Researcher: This site on glutaredoxin 2 from Deinococcus mixes greasy side chains and exposed backbone with acidic residues that are costly to strip of water. How does a nanobody cover one kind of surface while satisfying the other?

The target is: MTDSAAAPLPSTPLIPVFYTRASCKLCQQAEALLRAWEVPFQRVDIAGDEDLIARYGHHVPVLTLPLPGGERTLHRGPLTRSSLPALQLRLIRLRRELSSAPRQLH

The starting nanobody, numbered sequentially like the target, is: EVQLVESGGGLVQPGGSLRLSCAASGRSLLYLPTAWFRQAPGQEREFVAGILGVSGHTLYADSVRGRFTNSRDNSKNTLYLQMNSLRAEDTAVYYCAATERSLSPSEFRPENFDYWGQGTLVTVSS

Modelled complex:
């Protein structure tokens, strides 16, 4: 279990978070597209958490990227087959911000 | 293997405060779902507070919302539970837990966590 580099991991993960609801047809379609495109993500069903429902309940599906200073939105609302180029471009831009940011990691 | 060690439990008067710590070793808790559970005598283990793995979003049981604050210090690989405005019904053994599975908020239940501390007793006595 112990990795050879036992040092703490970076404070900001680089994989997207996909916020969804089970009863949301557009969320199900978006999830299927993300999987078909092989976009890595951590799925989070917002049901059962009042704060996530308040934040995202009227906007799901929502894809974010956790960065220093908070989660940055990659996409809100329905995904379509043509959404991938814009999504990929936004992800590249946000990750570039991380690699060029001052050493104020959080 | 992740090893978890709780500390900070004790005896406190109603209305008082305690801060629990959970030091982790063997693996970083960053990106892992983590949680505090508690178990009163004769009761099932119940969820208190948690942190979604990748997103870092904090979760709270309704019974503790507004009174307890859950946090993680990634540089020390340590979880904290600040407990304020304590009540007699908060008396329990408090456990920290972690898992390598991805969990949504509704999945923060004891059966979904792989790594557990030994527990620390909190007694709130009038």
């Amino acid at each position: 279990m112990t990795d050879s580099a036992a040092a703490p991991l970076p404070s900001t993960p680089l994989i997207p978070v996909f916020y969804t609801r089970a009863s949301c047809k557009l969320c199900q379609q978006a999830e299927a597209l993300l999987r078909a495109w092989e976009v890595p993500f951590q799925r989070v069903d917002i049901a059962g958490d009042e704060d996530l429902i308040a934040r995202y309940g009227h906007h799901v599906p929502v894809l974010t990227l956790p960065l220093p200073g908070g989660e940055r939105t990659l996409h809100r609302g329905p995904l379509t087959r043509s959404s991938l180029p814009a999504l990929q471009l936004r992800l590249i831009r946000l990750r570039r911000e991380l690699s060029s940011a001052p050493r104020q990691l959080h | 293997e992740v090893q978890l060690v709780e500390s900070g439990g004790g005896l406190v008067q109603p209305g008082g405060s305690l801060r629990l710590s959970c030091a982790a070793s063997g693996r970083s808790l960053l990106y892992l779902p983590t949680a505090w559970f508690r178990q009163a005598p004769g009761q099932e283990r119940e969820f208190v507070a948690g942190i979604l793995g990748v997103s870092g979003h904090t979760l709270y049981a309704d019974s503790v919302r507004g009174r307890f604050t859950n946090s993680r210090d990634n540089s020390k690989n340590t979880l904290y539970l600040q407990m304020n405005s304590l009540r007699a019904e908060d008396t329990a053994v408090y456990y920290c837990a972690a898992t390598e599975r991805s969990l949504s908020p509704s999945e923060f239940r004891p059966e979904n966590f792989d790594y557990w501390g030994q527990g620390t007793l909190v007694t709130v006595s009038s």

Modeller: No binder here has been made or assayed, so structures and binding effects alike are predictions. Initially, the binder's CDR1 lies near the target's N-terminal stretch, CDR2 reaches from Q42 to D49 and L52, and CDR3 meets D45 and D49. Each variant alters the running best binder.

Researcher: True or false: E100S+S104Y changes predicted binding very little.

Modeller: False; it deteriorates. The binder's E100 has no steady contact, while S104 hydrogen-bonds to the backbone of target D45. The variant has no reliable pose. Tyrosine may be too bulky there, but the substitutions can't be separated.

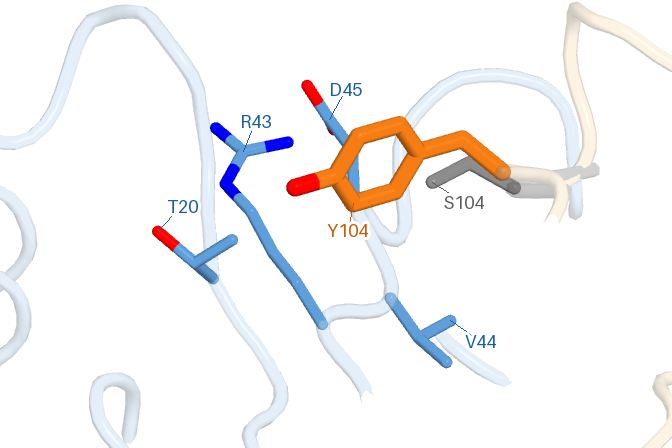
S104Y laid onto the earlier pose near target R43, V44 and D45, with the old side chain gray, the new one orange and the target blue. In every panel, a dashed line is a polar contact in that particular model; only those that persist from model to model count as bonds in the text.

Researcher: Is predicted binding impaired by G26S?

Modeller: Yes, impaired, and the placement becomes uncertain. G26 in CDR1 has no steady partner on the target, so contacts don't explain this.

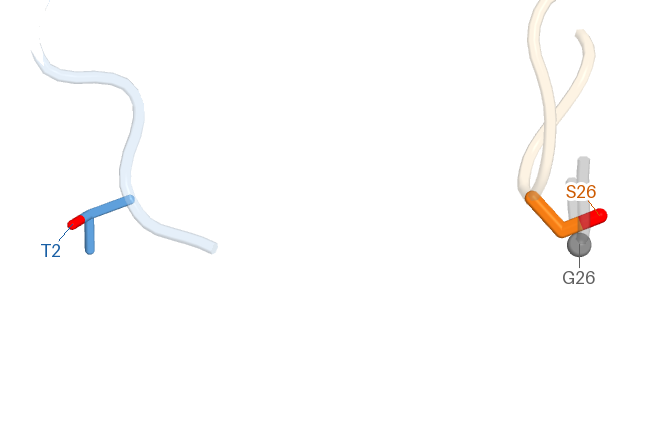
G26S with target T2.

Researcher: What would you expect S104P to do to binding?

Modeller: Probably weaken it. No dependable pose emerges. Proline has neither a hydroxyl nor a backbone NH, so it plausibly forfeits the hydrogen bond to target D45 while also constraining CDR3.

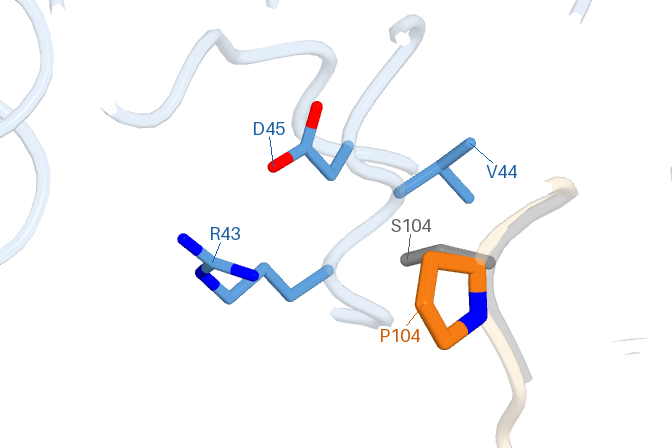
S104P laid onto the earlier pose near target R43, V44 and D45.

Researcher: Does L103F retain less predicted affinity than the running best?

Modeller: Yes, less. L103 in CDR3 only grazes target Q42, and with phenylalanine the docking is unresolved. So slight a contact offers little explanation.

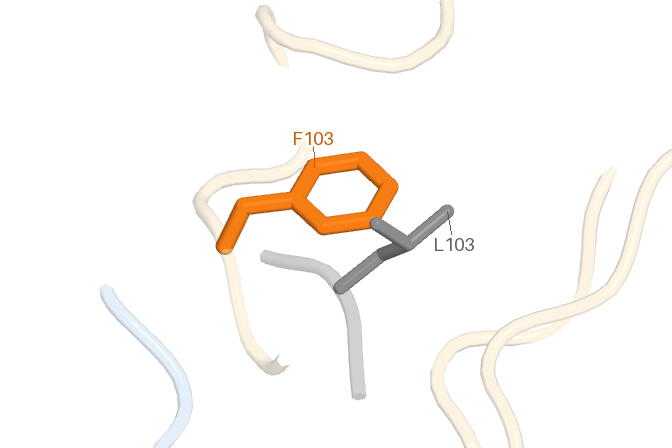
L103F, with no target residue close enough to draw.

Researcher: True or false: Y31S leaves modelled binding much the same.

Modeller: True. In CDR1, Y31 rests on target T12 and hydrogen-bonds to its backbone; serine merely brushes P13. The binder's V54 also loses its backbone bond to target Q42, though a possible repulsion between binder D62 and target E50 disappears. The tyrosine seems dispensable in this pose, and the starting design remains the running best.

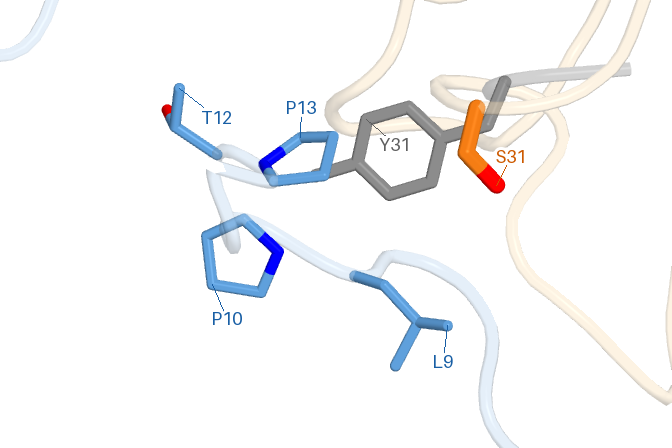
Y31S with target L9, P10, T12 and P13.

Researcher: Does P33F impair predicted binding?

Modeller: Not at all; it's greatly enhanced, and this becomes the running best. Proline makes no steady contact, whereas phenylalanine lies against target Q42 and the pose shifts. The binder's Y31 gives up its bond to T12, meets I15 and bonds through its backbone to Q42, while binder S102 bonds to the backbone of R43. Binder L52 leaves target V44, and the D62 repulsion goes. I infer that the ring helps seat both loops along this target strand.

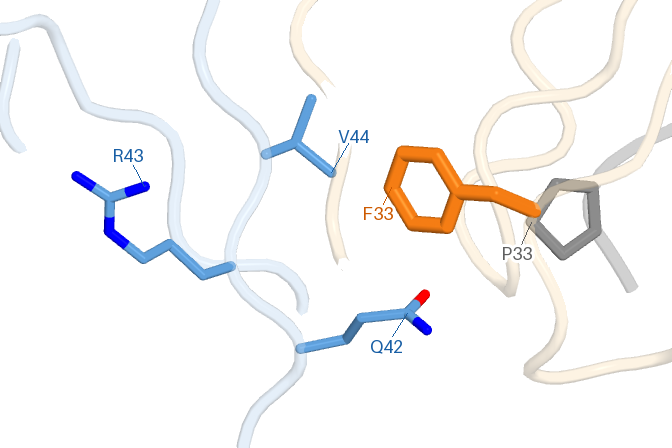
P33F with target Q42, R43 and V44.

Researcher: What effect on binding would you expect from H57R+P105R?

Modeller: Probably a weakening. In CDR2, arginine gains a salt bridge to target D51 and stays against L52, but loses histidine's hydrogen bond and packing with D49. In CDR3, P105 covers target A47, G48 and D49, while arginine keeps only G48. Binder L30 also leaves target L14. Complementary charge apparently doesn't repay the lost fit.

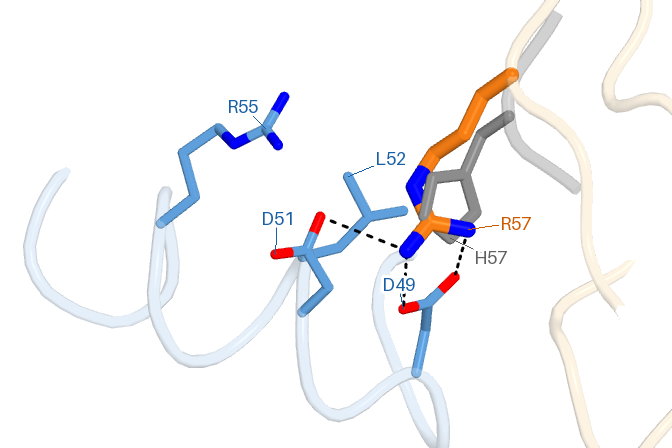
H57R with target D49, D51, L52 and R55.

Researcher: Does F33P+H57R retain less computed affinity?

Modeller: Yes, far less, with no trustworthy pose. It removes both the ring against target Q42 and the histidine bonded to D49. Given the earlier gain from P33F alone, reversing it probably matters, though arginine may contribute.

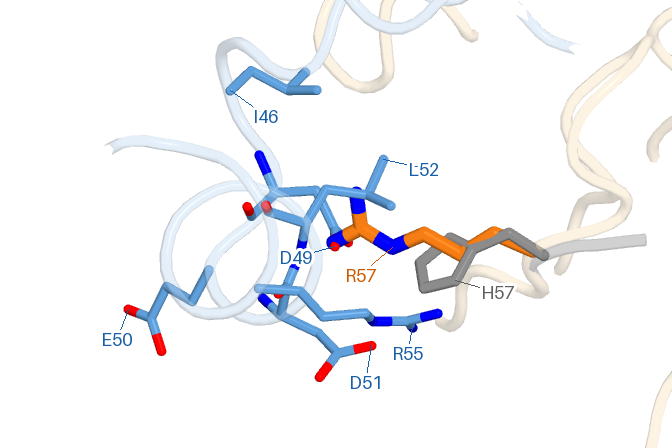
H57R laid onto the earlier pose near target D49, D51 and L52.

Researcher: True or false: L30F+Y31W barely alters predicted binding.

Modeller: False; it deteriorates. Binder residue 30 moves from target L14 to T12. Tryptophan keeps I15 and the backbone bond to Q42, but leaves T12 and rests on P13 without tyrosine's hydrogen bond to it. These larger rings may fit less well, though neither is isolated.

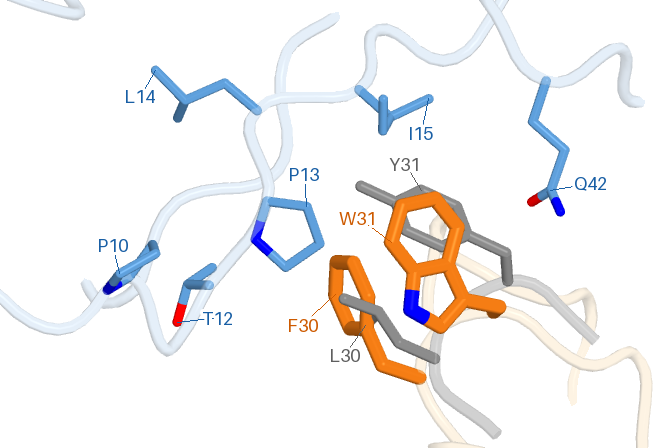
L30F+Y31W with target T12, P13, L14, I15 and Q42.

Researcher: Is modelled binding impaired by S55R?

Modeller: Yes, severely. The small CDR2 serine sits against target V17, and with arginine no convincing pose is found. A long, charged side chain is probably hard to accommodate against that nonpolar residue.

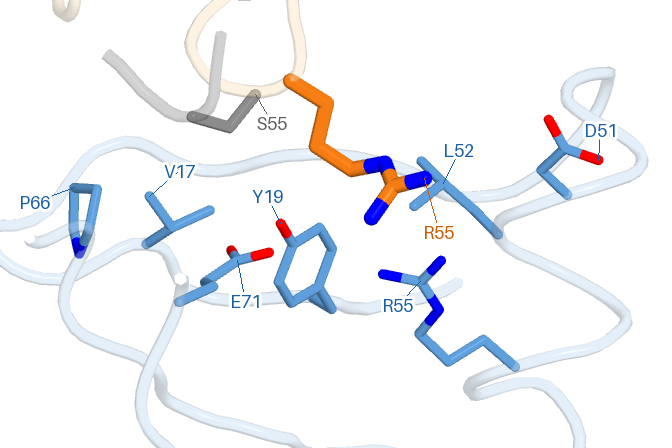
S55R with target V17, Y19, P66 and E71.

Researcher: What would you expect of L30V+S106L?

Modeller: Probably stronger binding, so both substitutions carry forward. Valine keeps leucine's contact with target L14. In CDR3, S106 hardly reaches target A47, whereas leucine covers A47 and G48, whose minimal side chains leave room for a nonpolar partner. Binder V54 also gains target V17. The added coverage is a plausible cause, but the credit belongs to the pair.

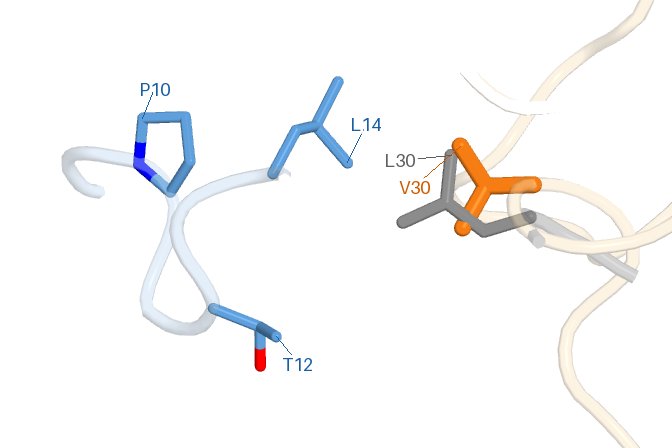
L30V with target P10, T12 and L14.

Researcher: Does F33I retain less predicted affinity than the running best?

Modeller: Yes, far less. Isoleucine scarcely reaches target Q42, and binder S102 stops packing against R43, although binder V54 gains I15. Being hydrophobic seems insufficient; the ring's reach and flat face probably matter.

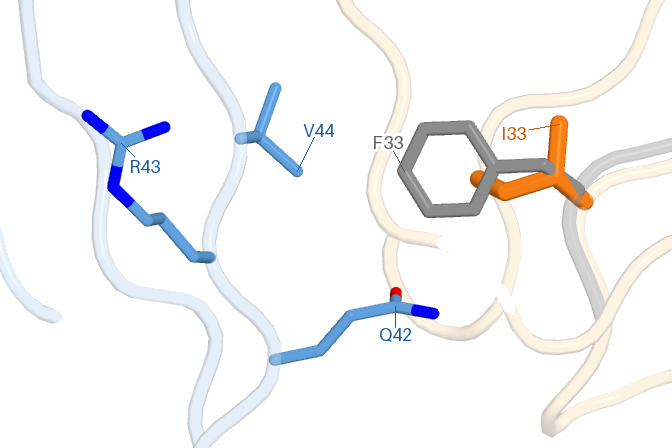
F33I with target Q42, R43 and V44.

Researcher: True or false: G26Y+L59H makes little difference to computed binding.

Modeller: False; it improves, giving a new running best. Binder residue 26 has no steady contact before or after. In CDR2, histidine keeps leucine's packing on target D49 and adds a hydrogen bond, which should suit a carboxylate better than hydrocarbon alone. Binder L52 regains target V44, while V54 and S102 lose packing on V17 and R43 respectively. The new bond may explain the gain, but Y26 could act indirectly.

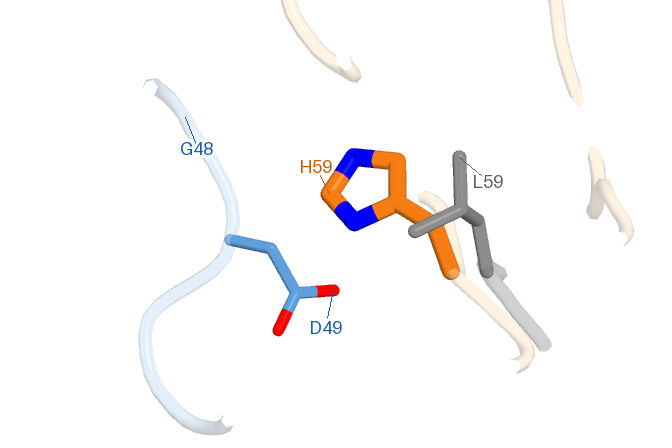
L59H with target G48 and D49.

Researcher: Is predicted binding impaired by H57Y?

Modeller: No, it's preserved. Tyrosine, like histidine, hydrogen-bonds to target D49 and lies against D49 and L52. Either polar ring seems to serve, and the running best keeps histidine.

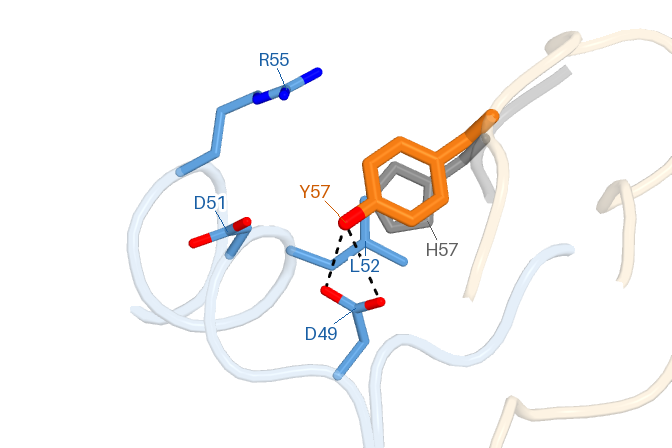
H57Y with target D49, D51, L52 and R55.

Researcher: What would you expect H57Y+T58A to do to binding?

Modeller: Probably nothing. Tyrosine again reproduces histidine's contacts, and binder residue 58 only skims target D49 as threonine or alanine, so its hydroxyl appears unnecessary. Neither substitution is kept.

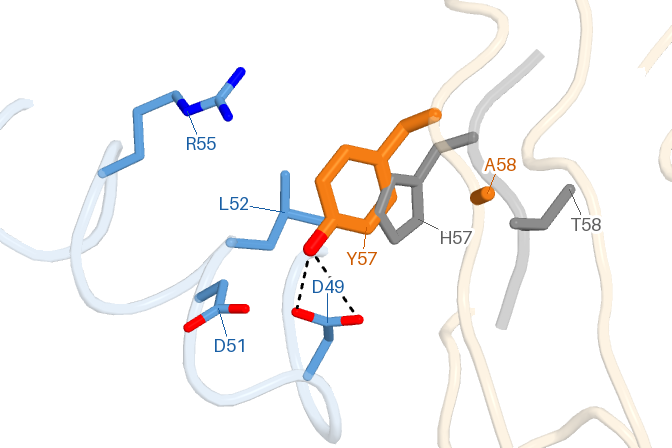
H57Y+T58A with target D49, D51, L52 and R55.

Researcher: Does G53P+S55D retain less modelled affinity?

Modeller: Yes, far less, and its position is unsettled. The binder's G53 lightly touches target Q42, and S55 meets V17. Proline could distort CDR2, and aspartate could bury a charge against valine; either might suffice.

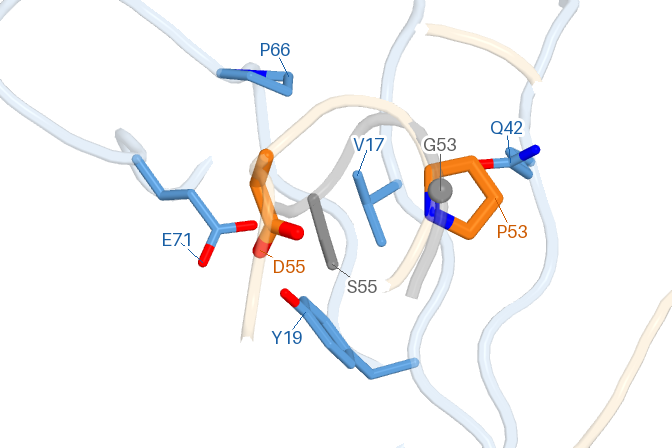
G53P+S55D laid onto the earlier pose near target V17, Y19 and Q42.

Researcher: True or false: V30S+S104N changes predicted binding very little.

Modeller: False; it deteriorates. Binder residue 30 trades a faint touch on target L14 for one on T12, and binder V54 loses L14 too, although Y31 gains a bond to the backbone of target P13. Asparagine packs against target D45 as serine does. Reduced cover on L14 may be the cost, but the substitutions aren't separable.

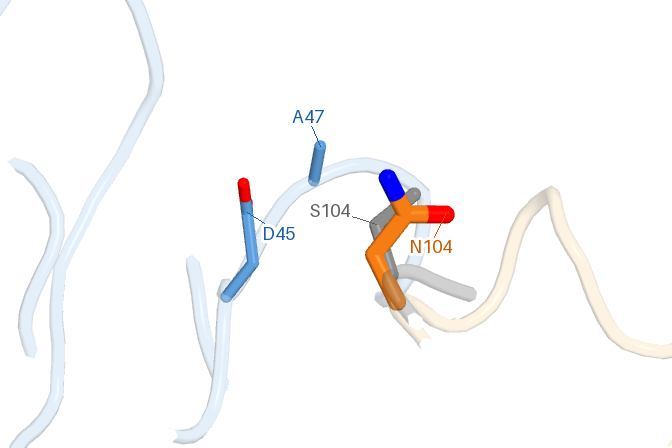
S104N with target D45 and A47.

Researcher: Does F33D+S55A impair predicted binding?

Modeller: Yes, greatly, leaving no credible pose. Aspartate replaces the ring against target Q42 with a short, charged group, and alanine removes the hydroxyl beside V17. The F33I result makes ring loss the likelier cause, but alanine's own effect is unknown.

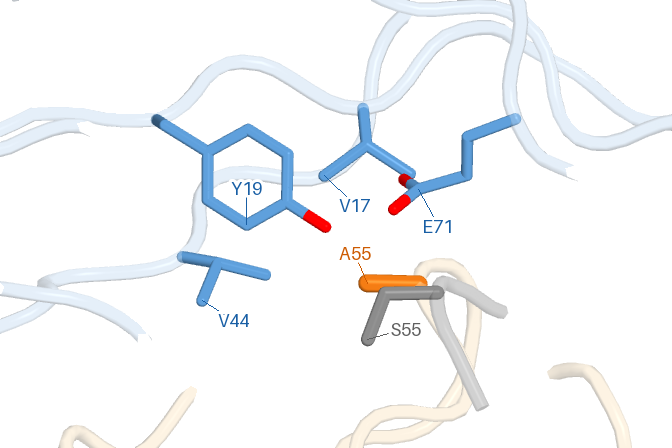
S55A laid onto the earlier pose near target V17, Y19, V44 and E71.

Researcher: Which design comes out best overall?

Modeller: The one carrying G26Y+L30V+P33F+L59H+S106L. It has a confidently modelled interface and is predicted to bind far better than the start.

Its sequence is: EVQLVESGGGLVQPGGSLRLSCAASYRSLVYLFTAWFRQAPGQEREFVAGILGVSGHTHYADSVRGRFTNSRDNSKNTLYLQMNSLRAEDTAVYYCAATERSLSPLEFRPENFDYWGQGTLVTVSS

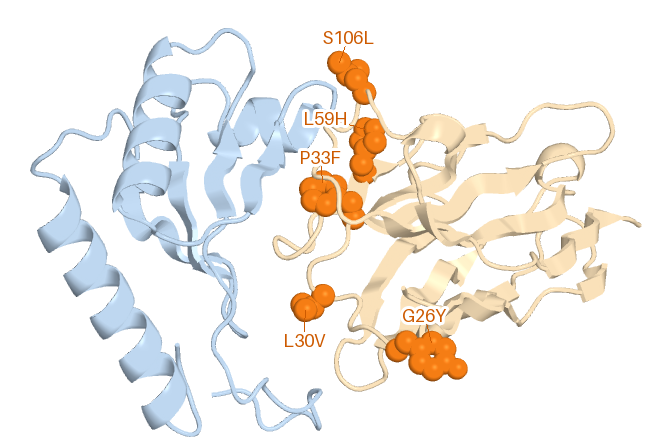
The whole final complex, target pale blue and binder pale orange, with side chains that differ from the start as orange spheres.

Researcher: So what does this target want from a binder?

Modeller: Most clearly, the predictions favor phenylalanine at binder position 33, against target Q42. Around it, binder Y31 and V54 bond through their backbones to Q42, and S102 bonds to the backbone of R43. Nonpolar contacts complete that region: Y31 on target L14 and I15, V54 on L14 and P66, and binder L52 on V44.

At target D49, they favor hydrogen-bonding rings: histidine or tyrosine at binder 57 and, on paired evidence, histidine at 59. Binder P105 and L106 supply nonpolar cover for target A47 and G48. Small serines suit binder 55 and 104, facing target V17 and D45, and a modest aliphatic residue appears to suit 30.

They disfavor losing the ring at binder 33, arginine at 55, proline at 104, serine at 26 and phenylalanine at 103. Paired substitutions also caution against enlarging 30 and 31 together, combining proline at 53 with aspartate at 55, or trading close packing at 57 and 105 for arginines simply because the target is acidic there.